Scientist: How does an antibody grip a site where an acidic loop runs between helices bearing leucines, alanines and histidines? Carboxylates and backbone groups give up water reluctantly, while nonpolar surfaces favor burial. The target is a MafI family immunity protein, and the binder is an Fv.

Target: MTVDRGAVQASWNRTRNHLDAARAHLTGLANIDLSATLEFLEHNELELAFDCLVDLGHDLDLPLAFWQHLDRAAREMGLYSDALHTPHLTAADLCRRHLAAASEQERPPLTR

Starting binder: VH: QITLKESGPTLVKPTQTLTLTCTFSGFSLDVGHVRVSWIRQPPGKALEWLASISKRDIQAYNPSLKSRLTVTKDTSKNQVVLTMTNMDPVDTATYYCARSHFGLVVVWGQGTLVTVSS VL: DIQMTQSPSSLSTSVGDRVTITCRASQDISNFLAWYQQKPGKAPKLLIYDASTLQSGVASRFSGSGSGTDFTFTISSLQPEDVATYFCQQHYYLLVTFGQGTKLEIK

Colleague: All structures and binding effects here are computed predictions, not laboratory measurements. Numbering runs sequentially along each chain, and binder residues are marked VH or VL.

Scientist: For the first trial, would you keep or drop VH R35K/G103M?

Colleague: Drop it; predicted binding suffers greatly. VH Arg35 rested against target Asp61, and VH Gly103 grazed target Leu62 and Pro63. The variant has no reliable placement. Methionine may crowd the loop, but either mutation could be responsible.

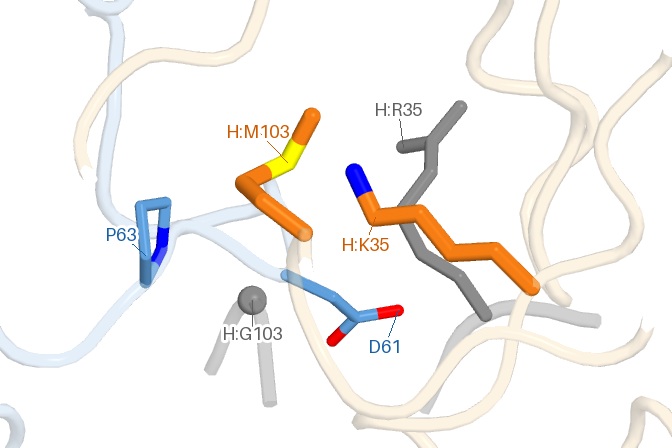
VH R35K/G103M near target Asp61 and Pro63, with old side chains gray, new ones orange and target residues blue. Here and below, any dashes link polar atoms that lie close in one sampled model; only those that persist from model to model count as bonds in the text.

Scientist: What happens with VH I58D/VL Y49L?

Colleague: Predicted binding decreases. VH Ile58 lay against target Leu29 and Leu60, while VL Tyr49 had no steady partner. The new arrangement is uncertain, though a carboxylate plausibly suits those leucines poorly.

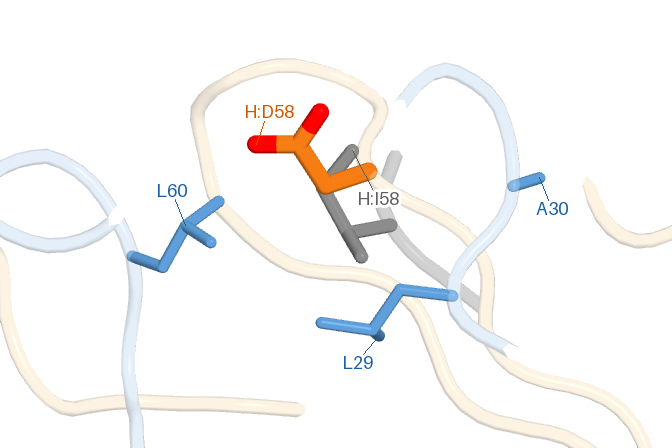
VH I58D beside target Leu29, Ala30 and Leu60.

Scientist: Would VH H33S/H101V destabilise the complex?

Colleague: Yes, it is predicted to. VH His33 hydrogen-bonded to target His98, and VH His101 leaned on target Gln105. Both replacements are smaller, but without a dependable structure their effects remain unclear.

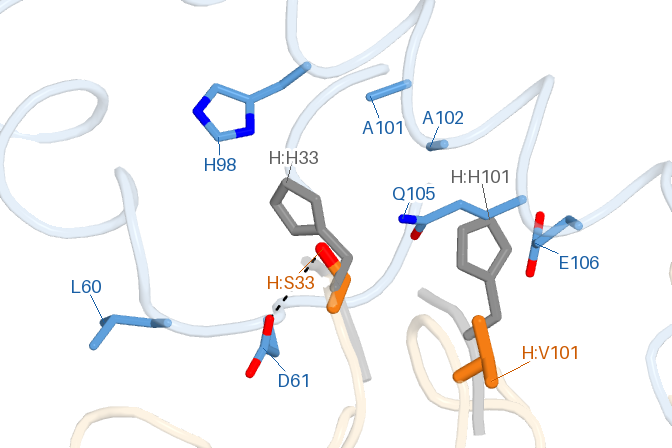
VH H33S/H101V with target residues including His98 and Gln105.

Scientist: Does VL Y92H hold the target more tightly?

Colleague: Seemingly not; its modelled grip loosens sharply. VL Tyr92 nestled among target His25, Ala65 and His69, hydrogen-bonding to His69 and, through its backbone, to His25. No clear binding mode emerges with histidine, which may be too short to span that patch.

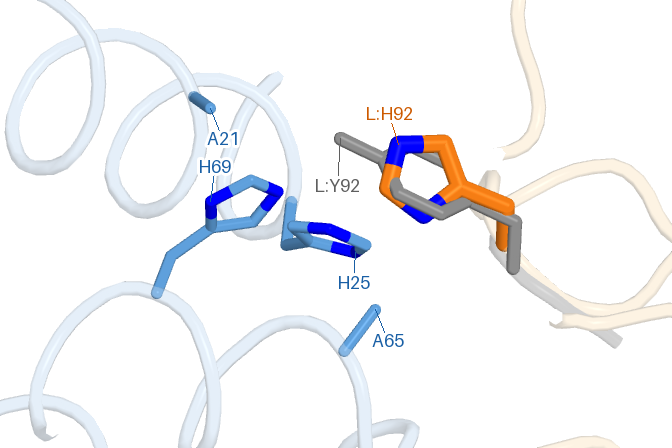
VL Y92H, overlaid on the earlier pose, with target Ala21, His25, Ala65 and His69.

Scientist: Keep or drop VH H101E/VL F32K?

Colleague: Either way; predicted binding hardly shifts, so the start remains the working design. VH residue 101 trades target Gln105 for a brush with Leu110. VL Phe32 covered target Leu64, Ala65 and Gln68, whereas lysine forms a salt bridge with target Glu106. The binder shifts, gaining contacts around target Leu29 but losing others, including VH Phe102's backbone bond to target Leu64. These changes may cancel.

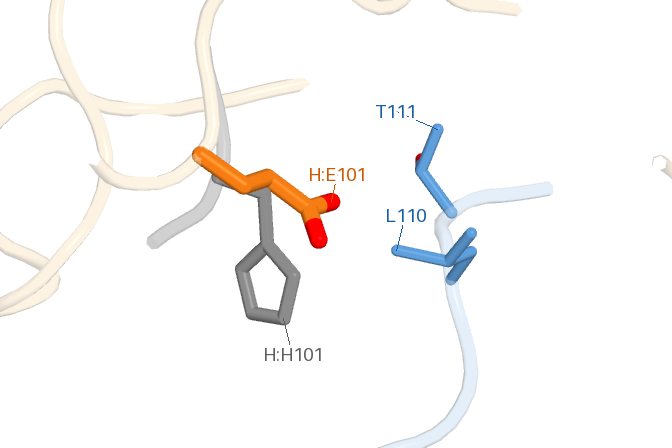
VH H101E near target Leu110 and Thr111, with the old binder overlaid on the new pose.

Scientist: What does VH G103D do to binding?

Colleague: Predicted binding falls steeply, and no convincing complex forms. Since this mutation stands alone, I infer that the spot beside target Leu62 and Pro63 needs glycine's smallness or backbone flexibility.

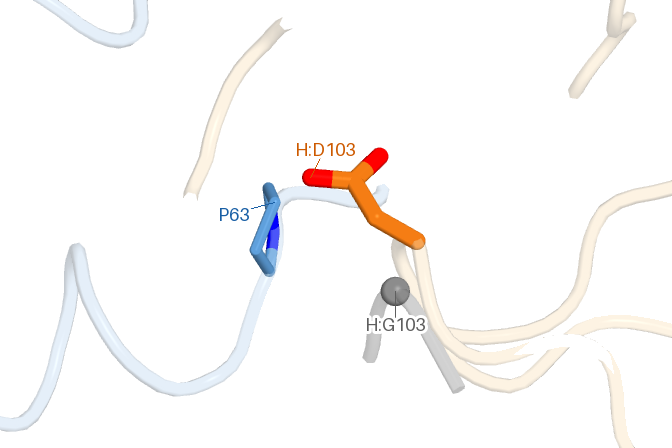
VH G103D, overlaid on the earlier pose, beside target Pro63.

Scientist: Would you expect VH K55R/H101V to destabilise the complex?

Colleague: No, the modelled complex is stabilised, and this becomes the working design. VH Lys55 simply touched target Asp59; arginine's broad, charged tip forms salt bridges with Asp59 and Asp61. VH residue 101 moves from target Gln105 to Glu106. VH His33 and Arg35 gain hydrogen bonds to the acidic loop, although VH Phe102 leaves target Trp67. The bridges are an appealing explanation, but neither mutation is isolated.

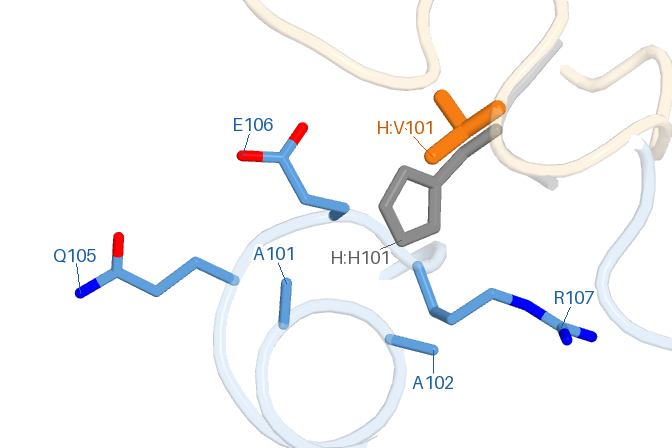
VH H101V among target Ala101, Ala102, Gln105, Glu106 and Arg107.

Scientist: Does VL D50N tighten the hold?

Colleague: Seemingly not; the predicted grip is far looser. In the working design, VL Asp50 makes a salt bridge with target Arg107. Asparagine is similar in size but neutral, so the charge probably matters, though the variant cannot be placed reliably.

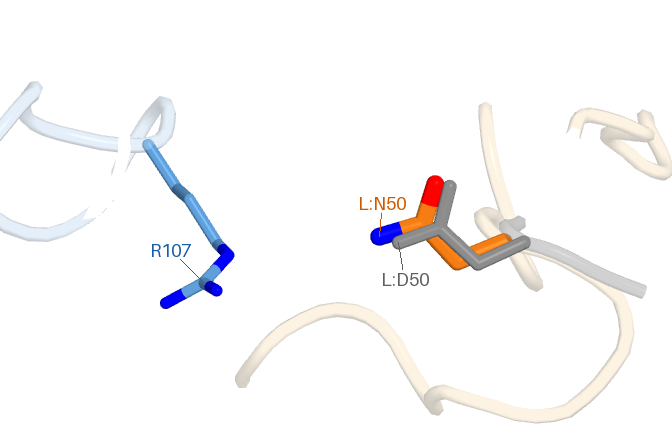
VL D50N beside target Arg107.

Scientist: Would you keep VH G103I/VL Q55K?

Colleague: Drop it; computed binding suffers badly. VH Gly103 skimmed target Pro63, and VL Gln55 skimmed target Pro108. The new contacts are unresolved. The result fits a need for glycine, although the lysine could contribute.

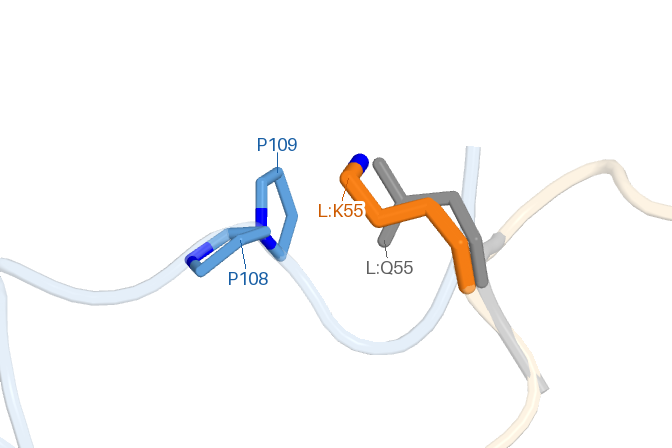
VL Q55K, overlaid on the earlier pose, near target Pro108 and Pro109.

Scientist: Suppose VH G32Y goes in. What happens?

Colleague: Predicted binding increases, and the working design takes it. Glycine scarcely reached target Asp61. Tyrosine lies against target His58 and His98 and hydrogen-bonds to His58 and Asp59, while VH Arg55 settles against target Asp61. A ring with a polar tip seems well matched to this mixed surface.

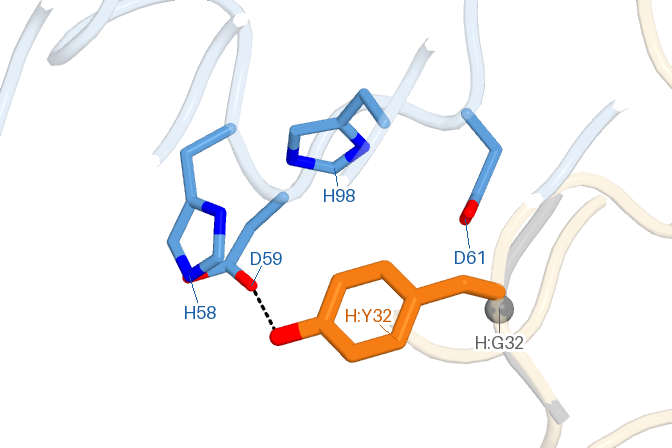
VH G32Y with target His58, Asp59, Asp61 and His98.

Scientist: Would VL Y93R destabilise the complex?

Colleague: Yes, severely, by prediction. VL Tyr93 covered target Ala24 and His25. Arginine yields no trustworthy arrangement; a flexible, charged chain may be a poor substitute for that flat ring.

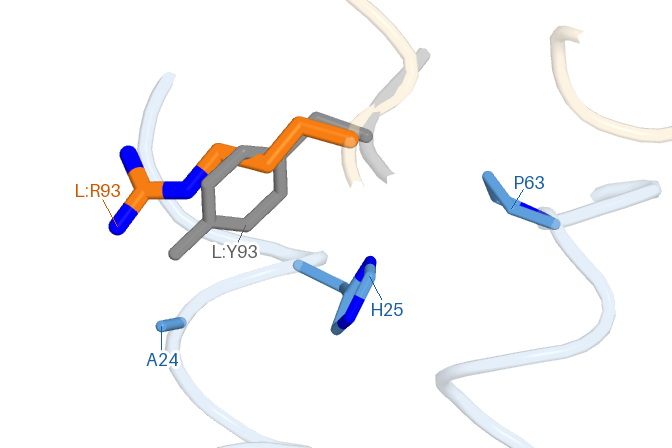
VL Y93R, overlaid on the earlier pose, near target Ala24, His25 and Pro63.

Scientist: Does VH Y32E/VL T53F hold on more tightly?

Colleague: Seemingly not; its computed grip loosens. VH Glu32 lacks tyrosine's hydrogen bonds and only brushes target Asp61 and His98, and VH Arg55 sits less snugly on Asp61. VL residue 53, previously without a steady partner, just reaches target Leu110. I suspect the lost ring and the added negative charge beside an acidic loop.

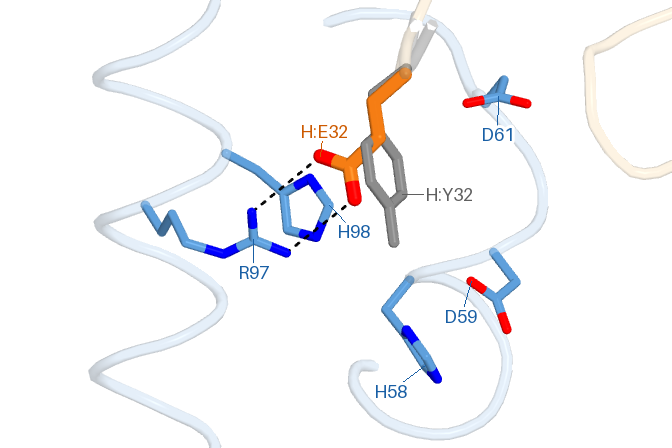
VH Y32E with target His58, Asp59, Asp61, Arg97 and His98.

Scientist: Is VH Y32K/R35Y one to keep or drop?

Colleague: Drop it; predicted binding is far weaker. VH Lys32 hydrogen-bonds to target His58 and Gln105 but loses the ring's packing. VH Arg35 bonded to the backbone of target Leu60 and Asp61; tyrosine retains only Asp61. VH Arg56 gains a bond to target Asp59's backbone, while VH Arg55 loses its salt bridge there. New hydrogen bonds need not repay what is lost.

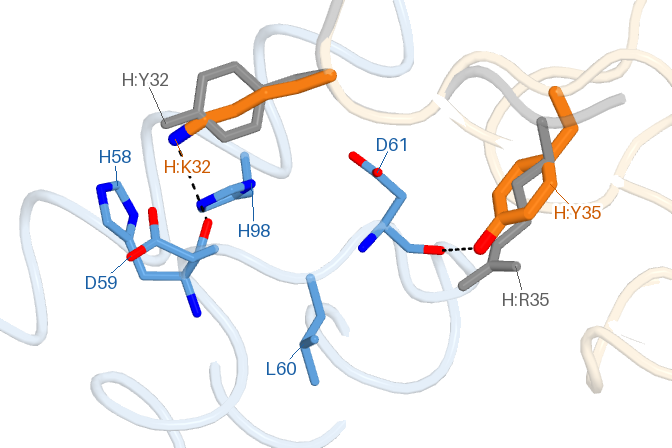
VH Y32K/R35Y with target His58, Asp59, Leu60, Asp61 and His98.

Scientist: What happens in a trial of VH R35H alone?

Colleague: Predicted binding decreases. Histidine touches target Asp61 without arginine's bonds to the loop backbone. VH Arg55 gains a bond to target His58, but VH Tyr32 loses one to target Asp59, as does VH Phe102 to target Leu64. Arginine's reach and hydrogen-bond donors may help seat the wider interface.

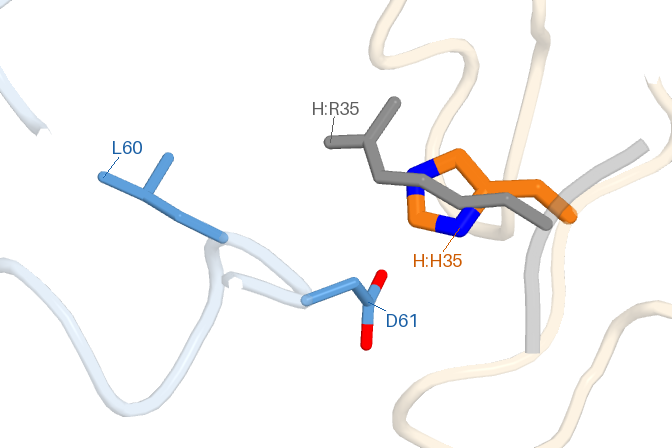
VH R35H beside target Leu60 and Asp61.

Scientist: Would VH V34T/VL Y49L destabilise the complex?

Colleague: No, predicted stability stays about the same, and the working design is unchanged. VH Thr34 turns a glancing contact with target Gln105 into a hydrogen bond. VL residue 49, which grazed target Arg107, now rests on Pro108. These contacts don't explain the lack of gain.

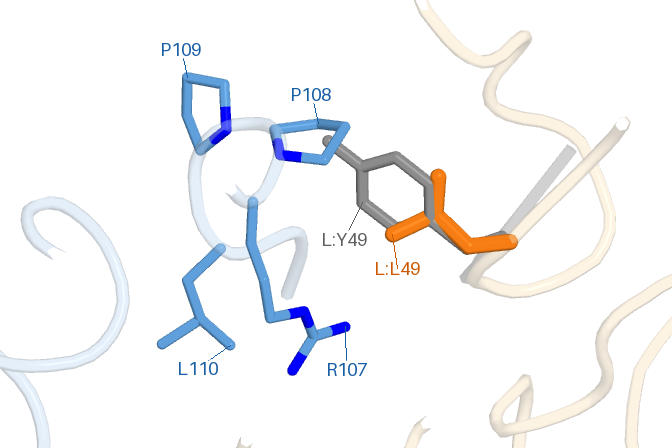
VL Y49L near target Arg107, Pro108, Pro109 and Leu110.

Scientist: Does VH S54N/V101H grip more tightly?

Colleague: Seemingly yes; predicted binding improves, and both mutations are kept. VH Ser54 touched and hydrogen-bonded to target Asp61. Asparagine preserves that and adds bonds to the backbone of target Asp59 and Leu60. VH Val101 lay against target Gln105, while the restored histidine only grazes target Ala101. VH Tyr32 loses its bond to target Asp59, and VH Arg55 some packing on Asp61. The amide may drive the gain, but the mutations come together.

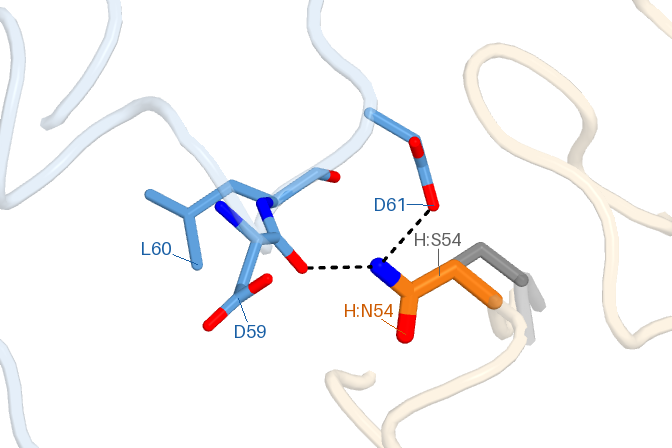
VH S54N beside target Asp59, Leu60 and Asp61.

Scientist: Which design ranks highest overall?

Colleague: That one, predicted to bind far better than the start. Its net mutations are VH G32Y/S54N/K55R.

Sequence: VH: QITLKESGPTLVKPTQTLTLTCTFSGFSLDVYHVRVSWIRQPPGKALEWLASINRRDIQAYNPSLKSRLTVTKDTSKNQVVLTMTNMDPVDTATYYCARSHFGLVVVWGQGTLVTVSS VL: DIQMTQSPSSLSTSVGDRVTITCRASQDISNFLAWYQQKPGKAPKLLIYDASTLQSGVASRFSGSGSGTDFTFTISSLQPEDVATYFCQQHYYLLVTFGQGTKLEIK

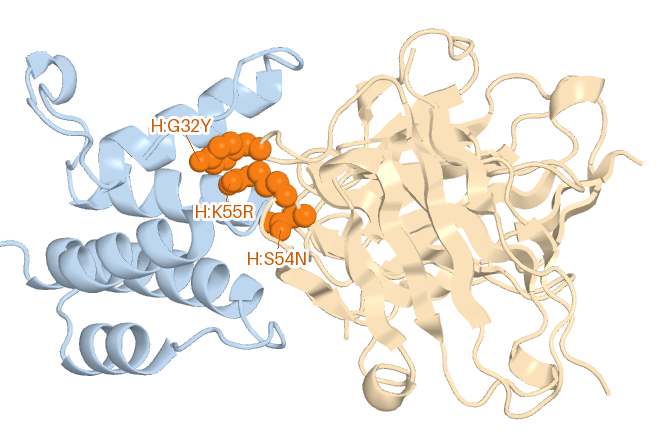
The whole final complex, target pale blue and binder pale orange, with side chains differing from the start as orange spheres.

Scientist: So what does this target want from a binder?

Colleague: The predictions favor positive charge and hydrogen-bond donors around target Asp59, Leu60 and Asp61: VH Arg55 for the carboxylates, with VH Arg35 and Asn54 engaging the backbone. VL Asp50 appears to need its negative charge for target Arg107.

They also favor rings against the helices. VH Tyr32 and His33 meet target His98, VH Phe102 and VL Phe32 meet target Leu64, and VL Tyr92 and Tyr93 meet target His25. Nonpolar VH Ile58 and VL Leu94 cover target Leu60 and Pro63, respectively, while VH position 101 seems comparatively tolerant.

The predictions argue against enlarging VH Gly103, replacing VH Arg35 or VL Tyr92, or putting charge in place of VH Tyr32, VH Ile58 or VL Tyr93, though the warnings for VH positions 32 and 58 rest on paired mutations.